Q: The target is the putative phosphatase YcdX, with this sequence: MKILADTHTHCIASGHAYSTIQENIRAAAEKGLEFIALTDHAPAMKNTTSHAYFANLHVIDDALFGVRVLKGVELNITDFDGNIDLDEQLLSKLDISIASLHIPCIAPGTERENTRACIGAMENPWVDILGHPGDPRYPLDYEEIFNAARRTGTLLEINNASLVPGGFRAGSDENIKRILRMAMKEDAPVVVGSDAHFYTGIGDIYYVERLMEEVGFPDELVLNTNPESLLCALKRNKGEKRDENPLL

The starting design is a 68-residue minibinder: MDFVEGFNLAAAIFKIRNGLSPDGPELSEDVLLQDPEFREIFRAVLAKFADSSDAASNEEKLRAIFGE

Predicted structure:
Amino acid sequence: MKILADTHTHCIASGHAYSTIQENIRAAAEKGLEFIALTDHAPAMKNTTSHAYFANLHVIDDALFGVRVLKGVELNITDFDGNIDLDEQLLSKLDISIASLHIPCIAPGTERENTRACIGAMENPWVDILGHPGDPRYPLDYEEIFNAARRTGTLLEINNASLVPGGFRAGSDENIKRILRMAMKEDAPVVVGSDAHFYTGIGDIYYVERLMEEVGFPDELVLNTNPESLLCALKRNKGEKRDENPLL
Amino acid sequence: MDFVEGFNLAAAIFKIRNGLSPDGPELSEDVLLQDPEFREIFRAVLAKFADSSDAASNEEKLRAIFGE
């Protein structure tokens, strides 16, 4: 499978990532990507970004090295109602958003509580992607999650870092297979992300590819293989015409 | 003190013990949660500062996130 977009990347602003924005964009160009999304952690994760960081992302060129640059965020889900850590005024000015469960920002709850948190976040019209579902530290009802994603128009992310053998999300592979099988059955698209914290990992979906090959998941359901389809599939862009969105 | 406040205090203590500023860059949760020193600090912080009525729930959460 050849992806042409990476929707989940981190630079040094995320605190535990080690590349500049420019290094990440150059790596995207070297990998032949058409789009890269800048999706650093939002402010509920201490010692990362601030609201001002996202308010000022517009100073970054919309394209560099022949790669389009989406200004985005990885939001933190902060409670079991699905509240997130940037407001609509700021989110409406970005190109793309991910919302994720992270230990520094929300304690693991019961399956029902964690499922409620994710669904609450997905009901926000400015949350485009649910980040790295499948982490067994947060038990989820995967049928409810899939149905809610379809209902709200939110995309489910298949995250490469979640599948690293022996990694901190070990056991995610079984949960991600459940998601992939439901998506295959319903002919529902997914997004993939590297979750790179260093530029050499930009566009790296090696473990996602292995898992998708195992289940027979079709490349045409991976939105990252068609950047125009990916942009049109983002919840915030539904109903927009190509000439009204300068990124299309 | 709740679980999230406990995590963040433990992270600050871990930084200080390792010669870093407590206000320095965020450390990766995957690295911290696998580190035996951090695990010990996090348990100690919750035992000392969290509400005693949450002790069993906090220990259950710790075992889950540590893979124990």
């Amino acid at each position: 499978m050849k992806i042409l977009a990476d929707t989940h990347t981190h630079c040094i602003a995320s605190g535990h990532a080690y590349s500049t924005i420019q290094e990440n964009i150059r790596a995207a160009a070297e990998k032949g990507l058409e789009f890269i999304a800048l999706t650093d952690h939002a402010p509920a994760m201490k010692n990362t970004t601030s609201h001002a960081y996202f308010a000022n992302l517009h100073v970054i060129d919309d394209a560099l090295f022949g790669v389009r640059v989406l200004k985005g965020v990885e939001l933190n889900i902060t409670d079991f109602d699905g509240n997130i850590d940037l407001d609509e005024q700021l989110l409406s000015k970005l190109d793309i958003s991910i919302a994720s469960l992270h230990i520094p920002c929300i304690a693991p709850g019961t399956e029902r509580e964690n499922t409620r948190a994710c669904i609450g976040a997905m009901e926000n019209p400015w949350v485009d992607i649910l980040g790295h579902p499948g982490d067994p530290r947060y038990p989820l009802d995967y049928e409810e999650i899939f149905n809610a994603a379809r209902r709200t128009g939110t995309l489910l992310e298949i995250n490469n870092a979640s599948l690293v053998p022996g990694g901190f999300r070990a056991g995610s592979d079984e949960n991600i297979k459940r998601i992939l099988r439901m998506a295959m059955k319903e002919d529902a698209p997914v997004v993939v992300g590297s979750d790179a914290h260093f530029y050499t990992g930009i566009g790296d979906i090696y473990y996602v590819e292995r898992l998708m090959e195992e289940v027979g998941f079709p490349d045409e359901l991976v939105l990252n293989t068609n950047p125009e389809s990916l942009l049109c599939a983002l919840k915030r862009n539904k109903g927009e015409k190509r000439d009204e969105n300068p990124l299309l | 003190m709740d679980f999230v406040e406990g995590f963040n205090l433990a992270a600050a203590i871990f930084k200080i013990r390792n010669g870093l500023s407590p206000d320095g860059p965020e450390l990766s949760e995957d690295v911290l949660l696998q580190d035996p020193e951090f695990r010990e600090i996090f348990r100690a912080v919750l035992a000392k500062f969290a509400d005693s009525s949450d002790a069993a729930s906090n220990e259950e959460k710790l075992r889950a996130i540590f893979g124990e």

How does it sit on the target?

A: All structures and outcomes here are model predictions, untested by experiment. The binder's first, second and fourth helices gather around the target loop from Ile103 to Pro108. Binder Glu26, in a loop, makes backbone hydrogen bonds with target His16 and Asn47, and binder Glu29 forms a salt bridge with target Arg137. Each mutant is compared with the template, the best design so far.

Q: What does V4Y do?

A: Predicted binding is far weaker. Val4, in the binder's first helix, rests against target Cys105 and Ile106, whereas the mutant has no reliable placement. Tyrosine is probably too bulky for this spot.

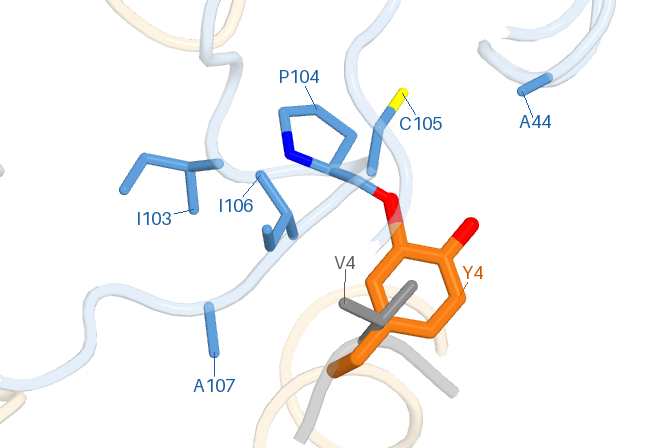
V4Y near target Cys105 and Ile106, with the old side chain gray, the new one orange and target residues blue. Dashes in these pictures mark polar contacts in a single prediction; the text counts only contacts that most of the models share.

Q: And F7Q together with K15R?

A: This mutant is predicted to bind far worse, and its position becomes uncertain. In the first helix, binder Phe7 covers target Ile103 and Pro104, while Lys15 only grazes target Asn47. Losing the hydrophobic ring is the likelier cause, but the changes are not separated.

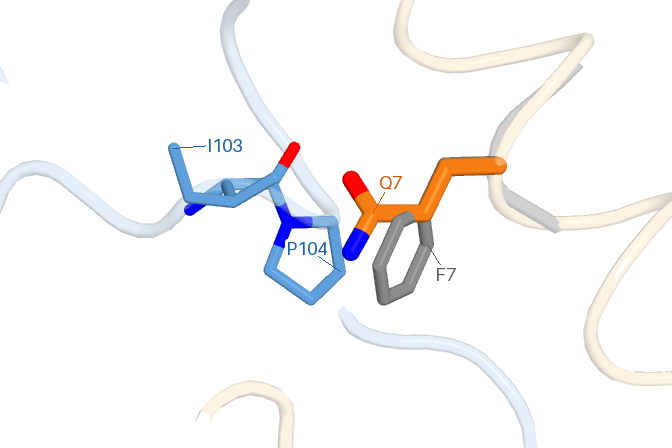
F7Q beside target Ile103 and Pro104, with the mutant laid onto the template's pose.

Q: What about Q34S?

A: Predicted binding is about the same, so the template stays. Gln34, in the binder's second helix, brushes target Gly167 and Phe168. The shorter serine loses that touch, which seems to matter little.

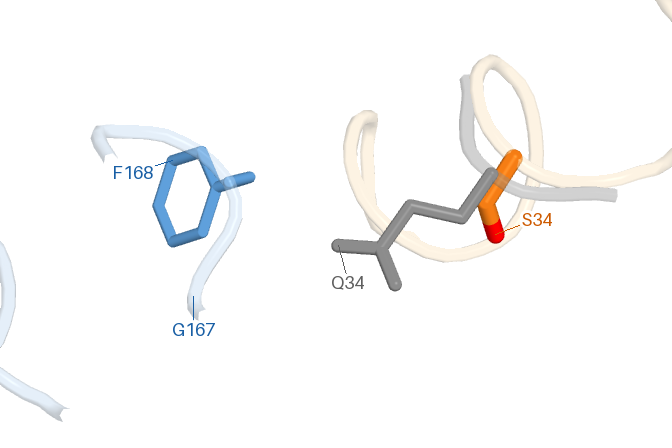
Q34S with target Gly167 and Phe168.

Q: How does D30L fare?

A: It brings a large predicted loss. Asp30, in the binder's second helix, lies against target Phe168. Leucine might seem a natural partner for that ring, yet the mutant cannot be placed with confidence. The contacts don't explain why.

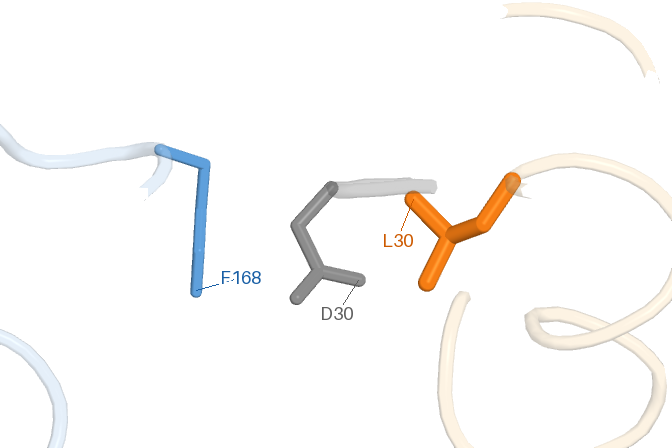
D30L beside target Phe168, with the mutant overlaid on the template's pose.

Q: What happens with L27Q?

A: Predicted binding hardly moves, and the change is not kept. Binder loop residue Leu27 skims target His16, and glutamine skims both His16 and Tyr18. Contacts appear elsewhere, including a hydrogen bond from binder Glu26 to target Asn47, without a net benefit.

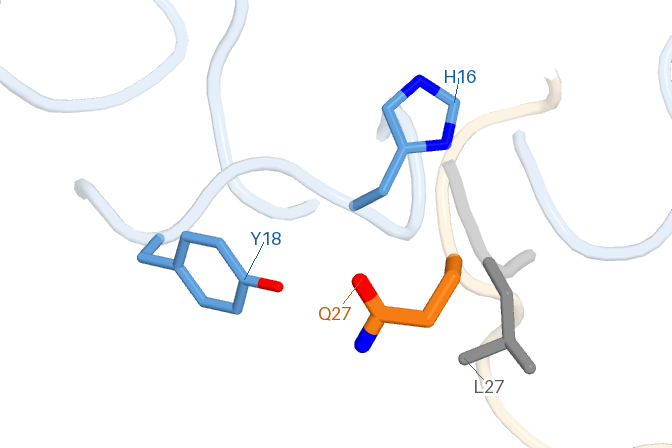
L27Q with target His16 and Tyr18.

Q: And A64L?

A: This mutant is predicted to bind better and becomes the template. Ala64, in the binder's fourth helix, scarcely reaches target Arg137, while leucine settles against both Arg137 and Pro108. The longer nonpolar side chain probably fills space that alanine leaves open.

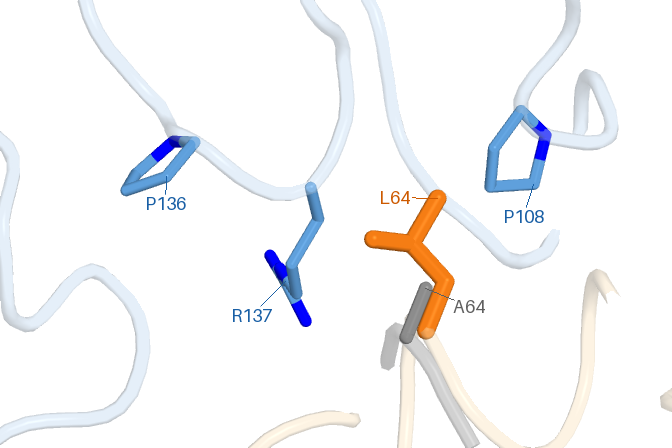
A64L with target Pro108, Pro136 and Arg137.

Q: What does F3N do?

A: The predicted loss is large. Phe3, in the binder's first helix, leans on target Ala107, and with asparagine no dependable binding arrangement emerges. A small polar amide is probably a poor substitute for a ring on this nonpolar surface.

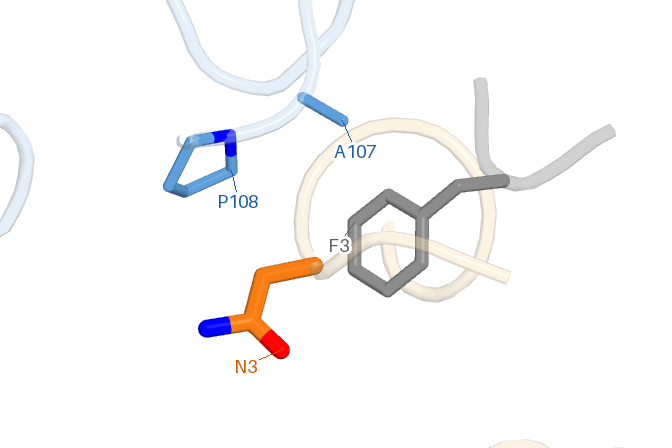
F3N near target Ala107 and Pro108, with the mutant laid onto the template's pose.

Q: How about E37Q with I65A?

A: Predicted binding is stronger, and both changes enter the template. Position 37, in the binder's third helix, has no lasting target contact before or after. In the fourth helix, Ile65 touches target Ile103 and Pro108, while alanine keeps only Ile103. Binder Phe3 now reaches Pro108, and binder Leu64 trades target Arg137 for Pro139. The smaller residue may let its neighbors settle, but removing the charge at 37 could also contribute.

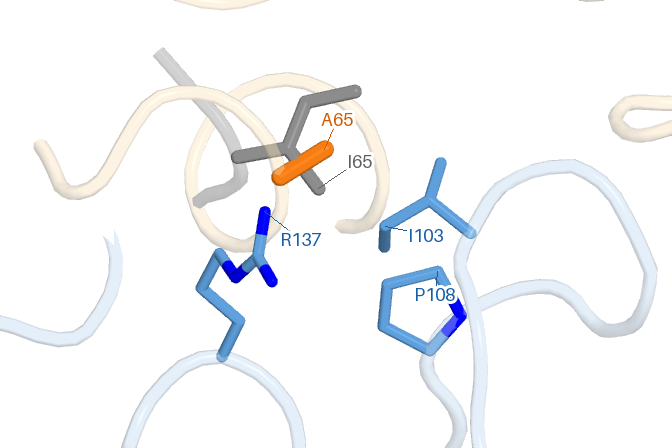
I65A with target Ile103, Pro108 and Arg137.

Q: What comes of N8D?

A: The mutant is predicted to bind worse. Asn8, in the binder's first helix, touches target Lys46 and hydrogen bonds to the backbone of target Pro104. Aspartate keeps the lysine contact but loses the bond, presumably because it cannot donate a hydrogen to the carbonyl. Binder Phe3 gains a contact with target Ile103, which does not compensate.

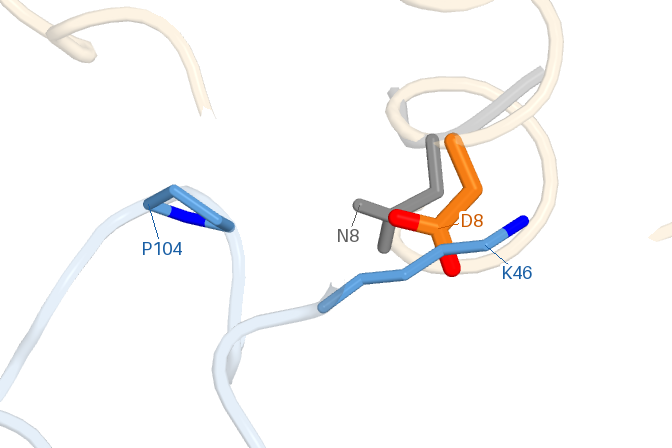
N8D with target Lys46 and Pro104.

Q: And E26K?

A: Predicted binding is much weaker, with no trustworthy placement. Besides its backbone bonds, binder Glu26 nestles against target Met45, Asn47 and Thr48. A positive charge may be unwelcome in this niche, close to target Lys46.

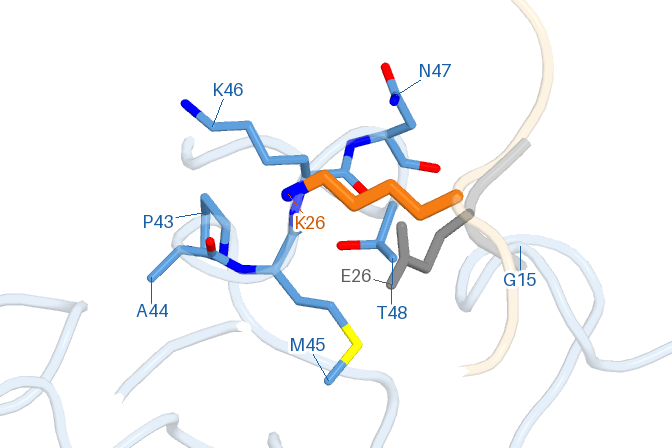
E26K near target Met45, Lys46, Asn47 and Thr48, with the mutant overlaid on the template's pose.

Q: What about E26M?

A: That gives a predicted gain and is carried into the template. Methionine preserves the backbone bonds to target His16 and Asn47 and the contacts with Met45, Asn47 and Thr48, and it also reaches Pro104. A flexible, uncharged side chain seems to suit this partly nonpolar niche better than either charge.

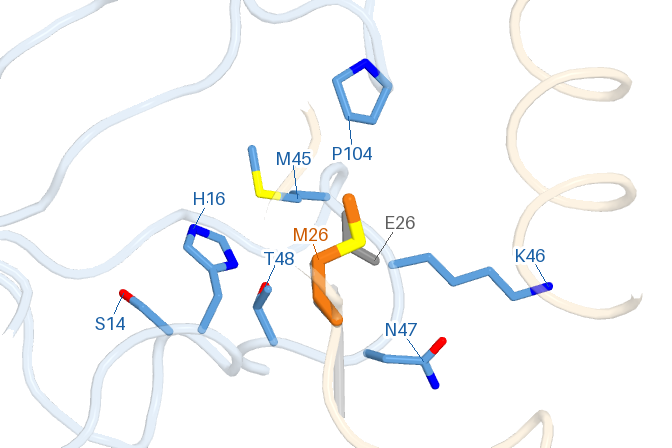
E26M with target His16, Met45, Asn47, Thr48 and Pro104.

Q: How does E29N fare?

A: It is predicted to bind far worse. Glu29, in the binder's second helix, lies along target Ile103 and Pro104 and pairs with Arg137. Asparagine, shorter and neutral, retains only Pro104. Both reach and negative charge probably matter here.

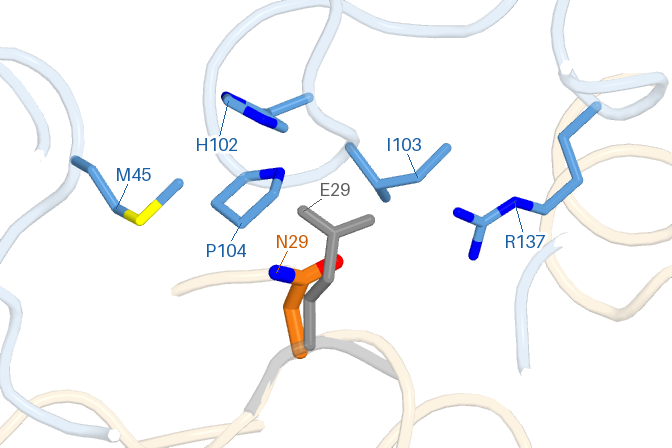
E29N with target Ile103, Pro104 and Arg137.

Q: What do N8V and D30T do together?

A: Predicted binding is weaker. Valine at binder position 8 still touches target Lys46 but, like aspartate, loses the hydrogen bond to Pro104. Threonine at 30 keeps the contact with target Phe168, while binder Ser28 loses target His16. The missing bond is a plausible cause, though neither change is tried alone.

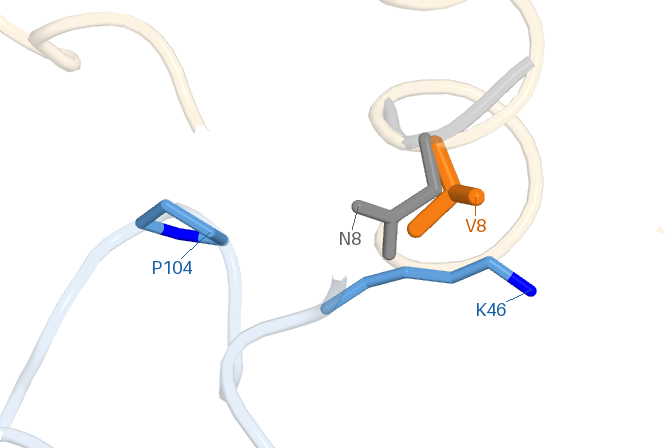
N8V with target Lys46 and Pro104.

Q: And L64P?

A: There is a large predicted loss. Binder Leu64 spans target Pro108 and Pro139, but proline touches only Pro108. Binder Asn8 also loses its bond to target Pro104, although Phe3 picks up target Ile103. Proline offers less reach and probably distorts the fourth helix.

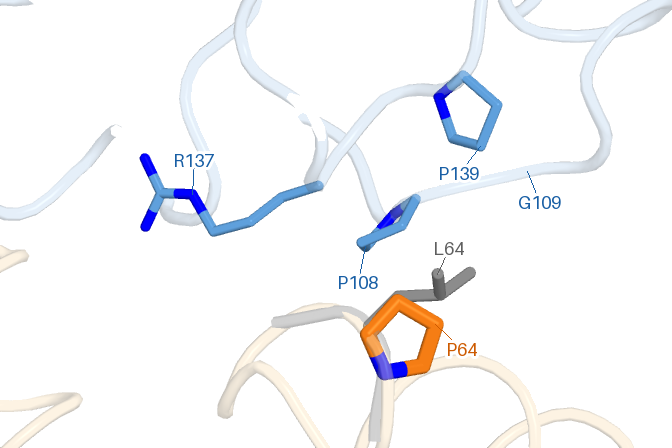
L64P with target Pro108 and Pro139.

Q: What happens with V4A?

A: This one is predicted to bind worse. Alanine keeps target Cys105 but no longer reaches Ile106 as valine does. Taken with the tyrosine result, this suggests that binder position 4 needs a nonpolar side chain of moderate size.

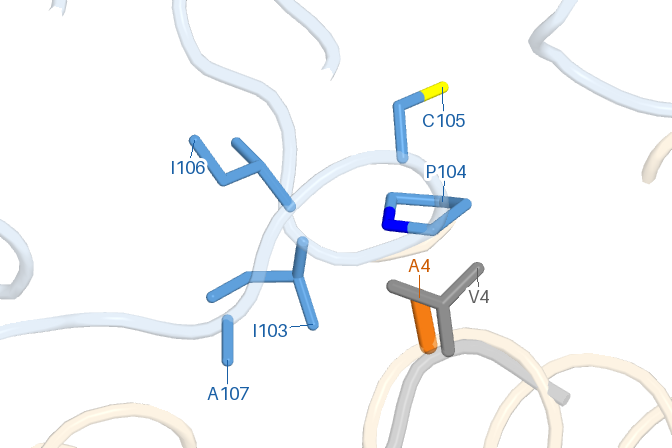
V4A with target Cys105 and Ile106.

Q: What about A65K?

A: Predicted binding is far weaker, and the mutant finds no convincing position. Binder Ala65 sits against target Ile103. Lysine would bring length and positive charge to a nonpolar spot near target Arg137, and either could be the problem.

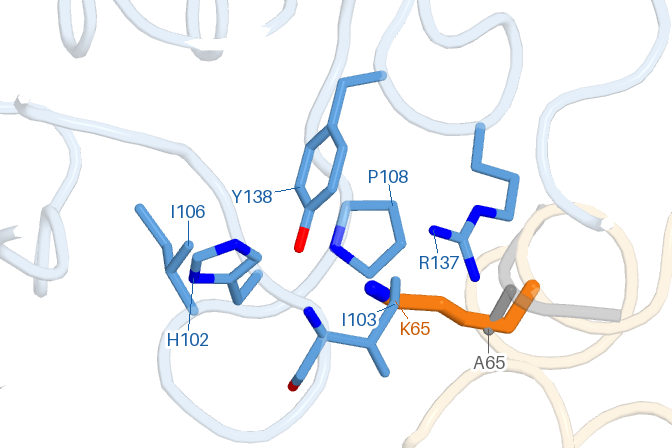
A65K near target Ile103 and Arg137, with the mutant laid onto the template's pose.

Q: And F49Y?

A: Predicted binding is essentially unchanged, and the template stays. Position 49, in the binder's third helix, makes no consistent target contact with either ring, so the added hydroxyl appears to have little to offer.

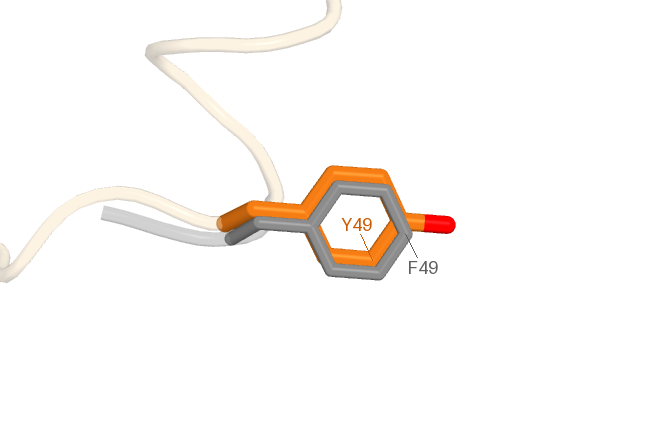
F49Y, with no target residue close enough to be drawn.

Q: Which design is best overall?

A: The template carrying E26M, E37Q, A64L and I65A. It is predicted to bind far better than the starting design, with a confidently modelled interface. Its sequence is: MDFVEGFNLAAAIFKIRNGLSPDGPMLSEDVLLQDPQFREIFRAVLAKFADSSDAASNEEKLRLAFGE

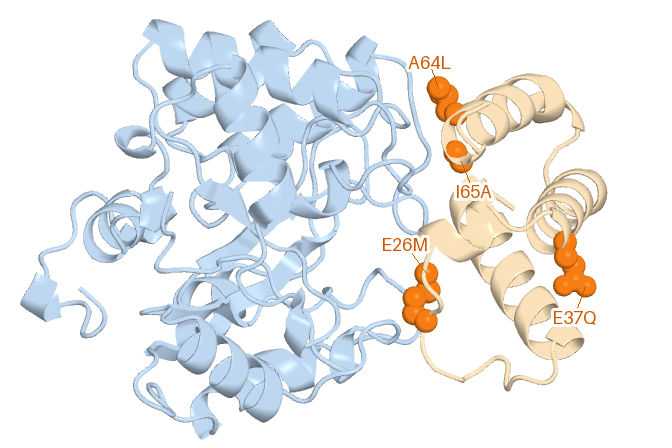
The final complex, with the target pale blue, the binder pale orange and side chains that differ from the start as orange spheres.

Q: What does this target want from a binder?

A: The predictions favor nonpolar cover for the target's Ile103 to Pro108 loop. On the binder, that means phenylalanine at 3 and probably at 7, a mid-sized valine at 4, and leucine at 64 reaching target Pro108 and Pro139. Alanine fits at 65, though its predicted gain is shared with E37Q. At 26, they favor methionine, with the backbone bonds to target His16 and Asn47 intact.

They also favor specific polar partners: a hydrogen bond donor, binder Asn8, for the backbone of target Pro104, and a long acidic side chain, binder Glu29, for target Arg137. Binder Asp30 is best retained beside target Phe168.

They disfavor lysine at binder positions 26 and 65, a small polar residue at 3, a much larger or smaller residue at 4, leucine at 30 and proline at 64. The changes tried at 27, 34 and 49 make little difference to predicted binding.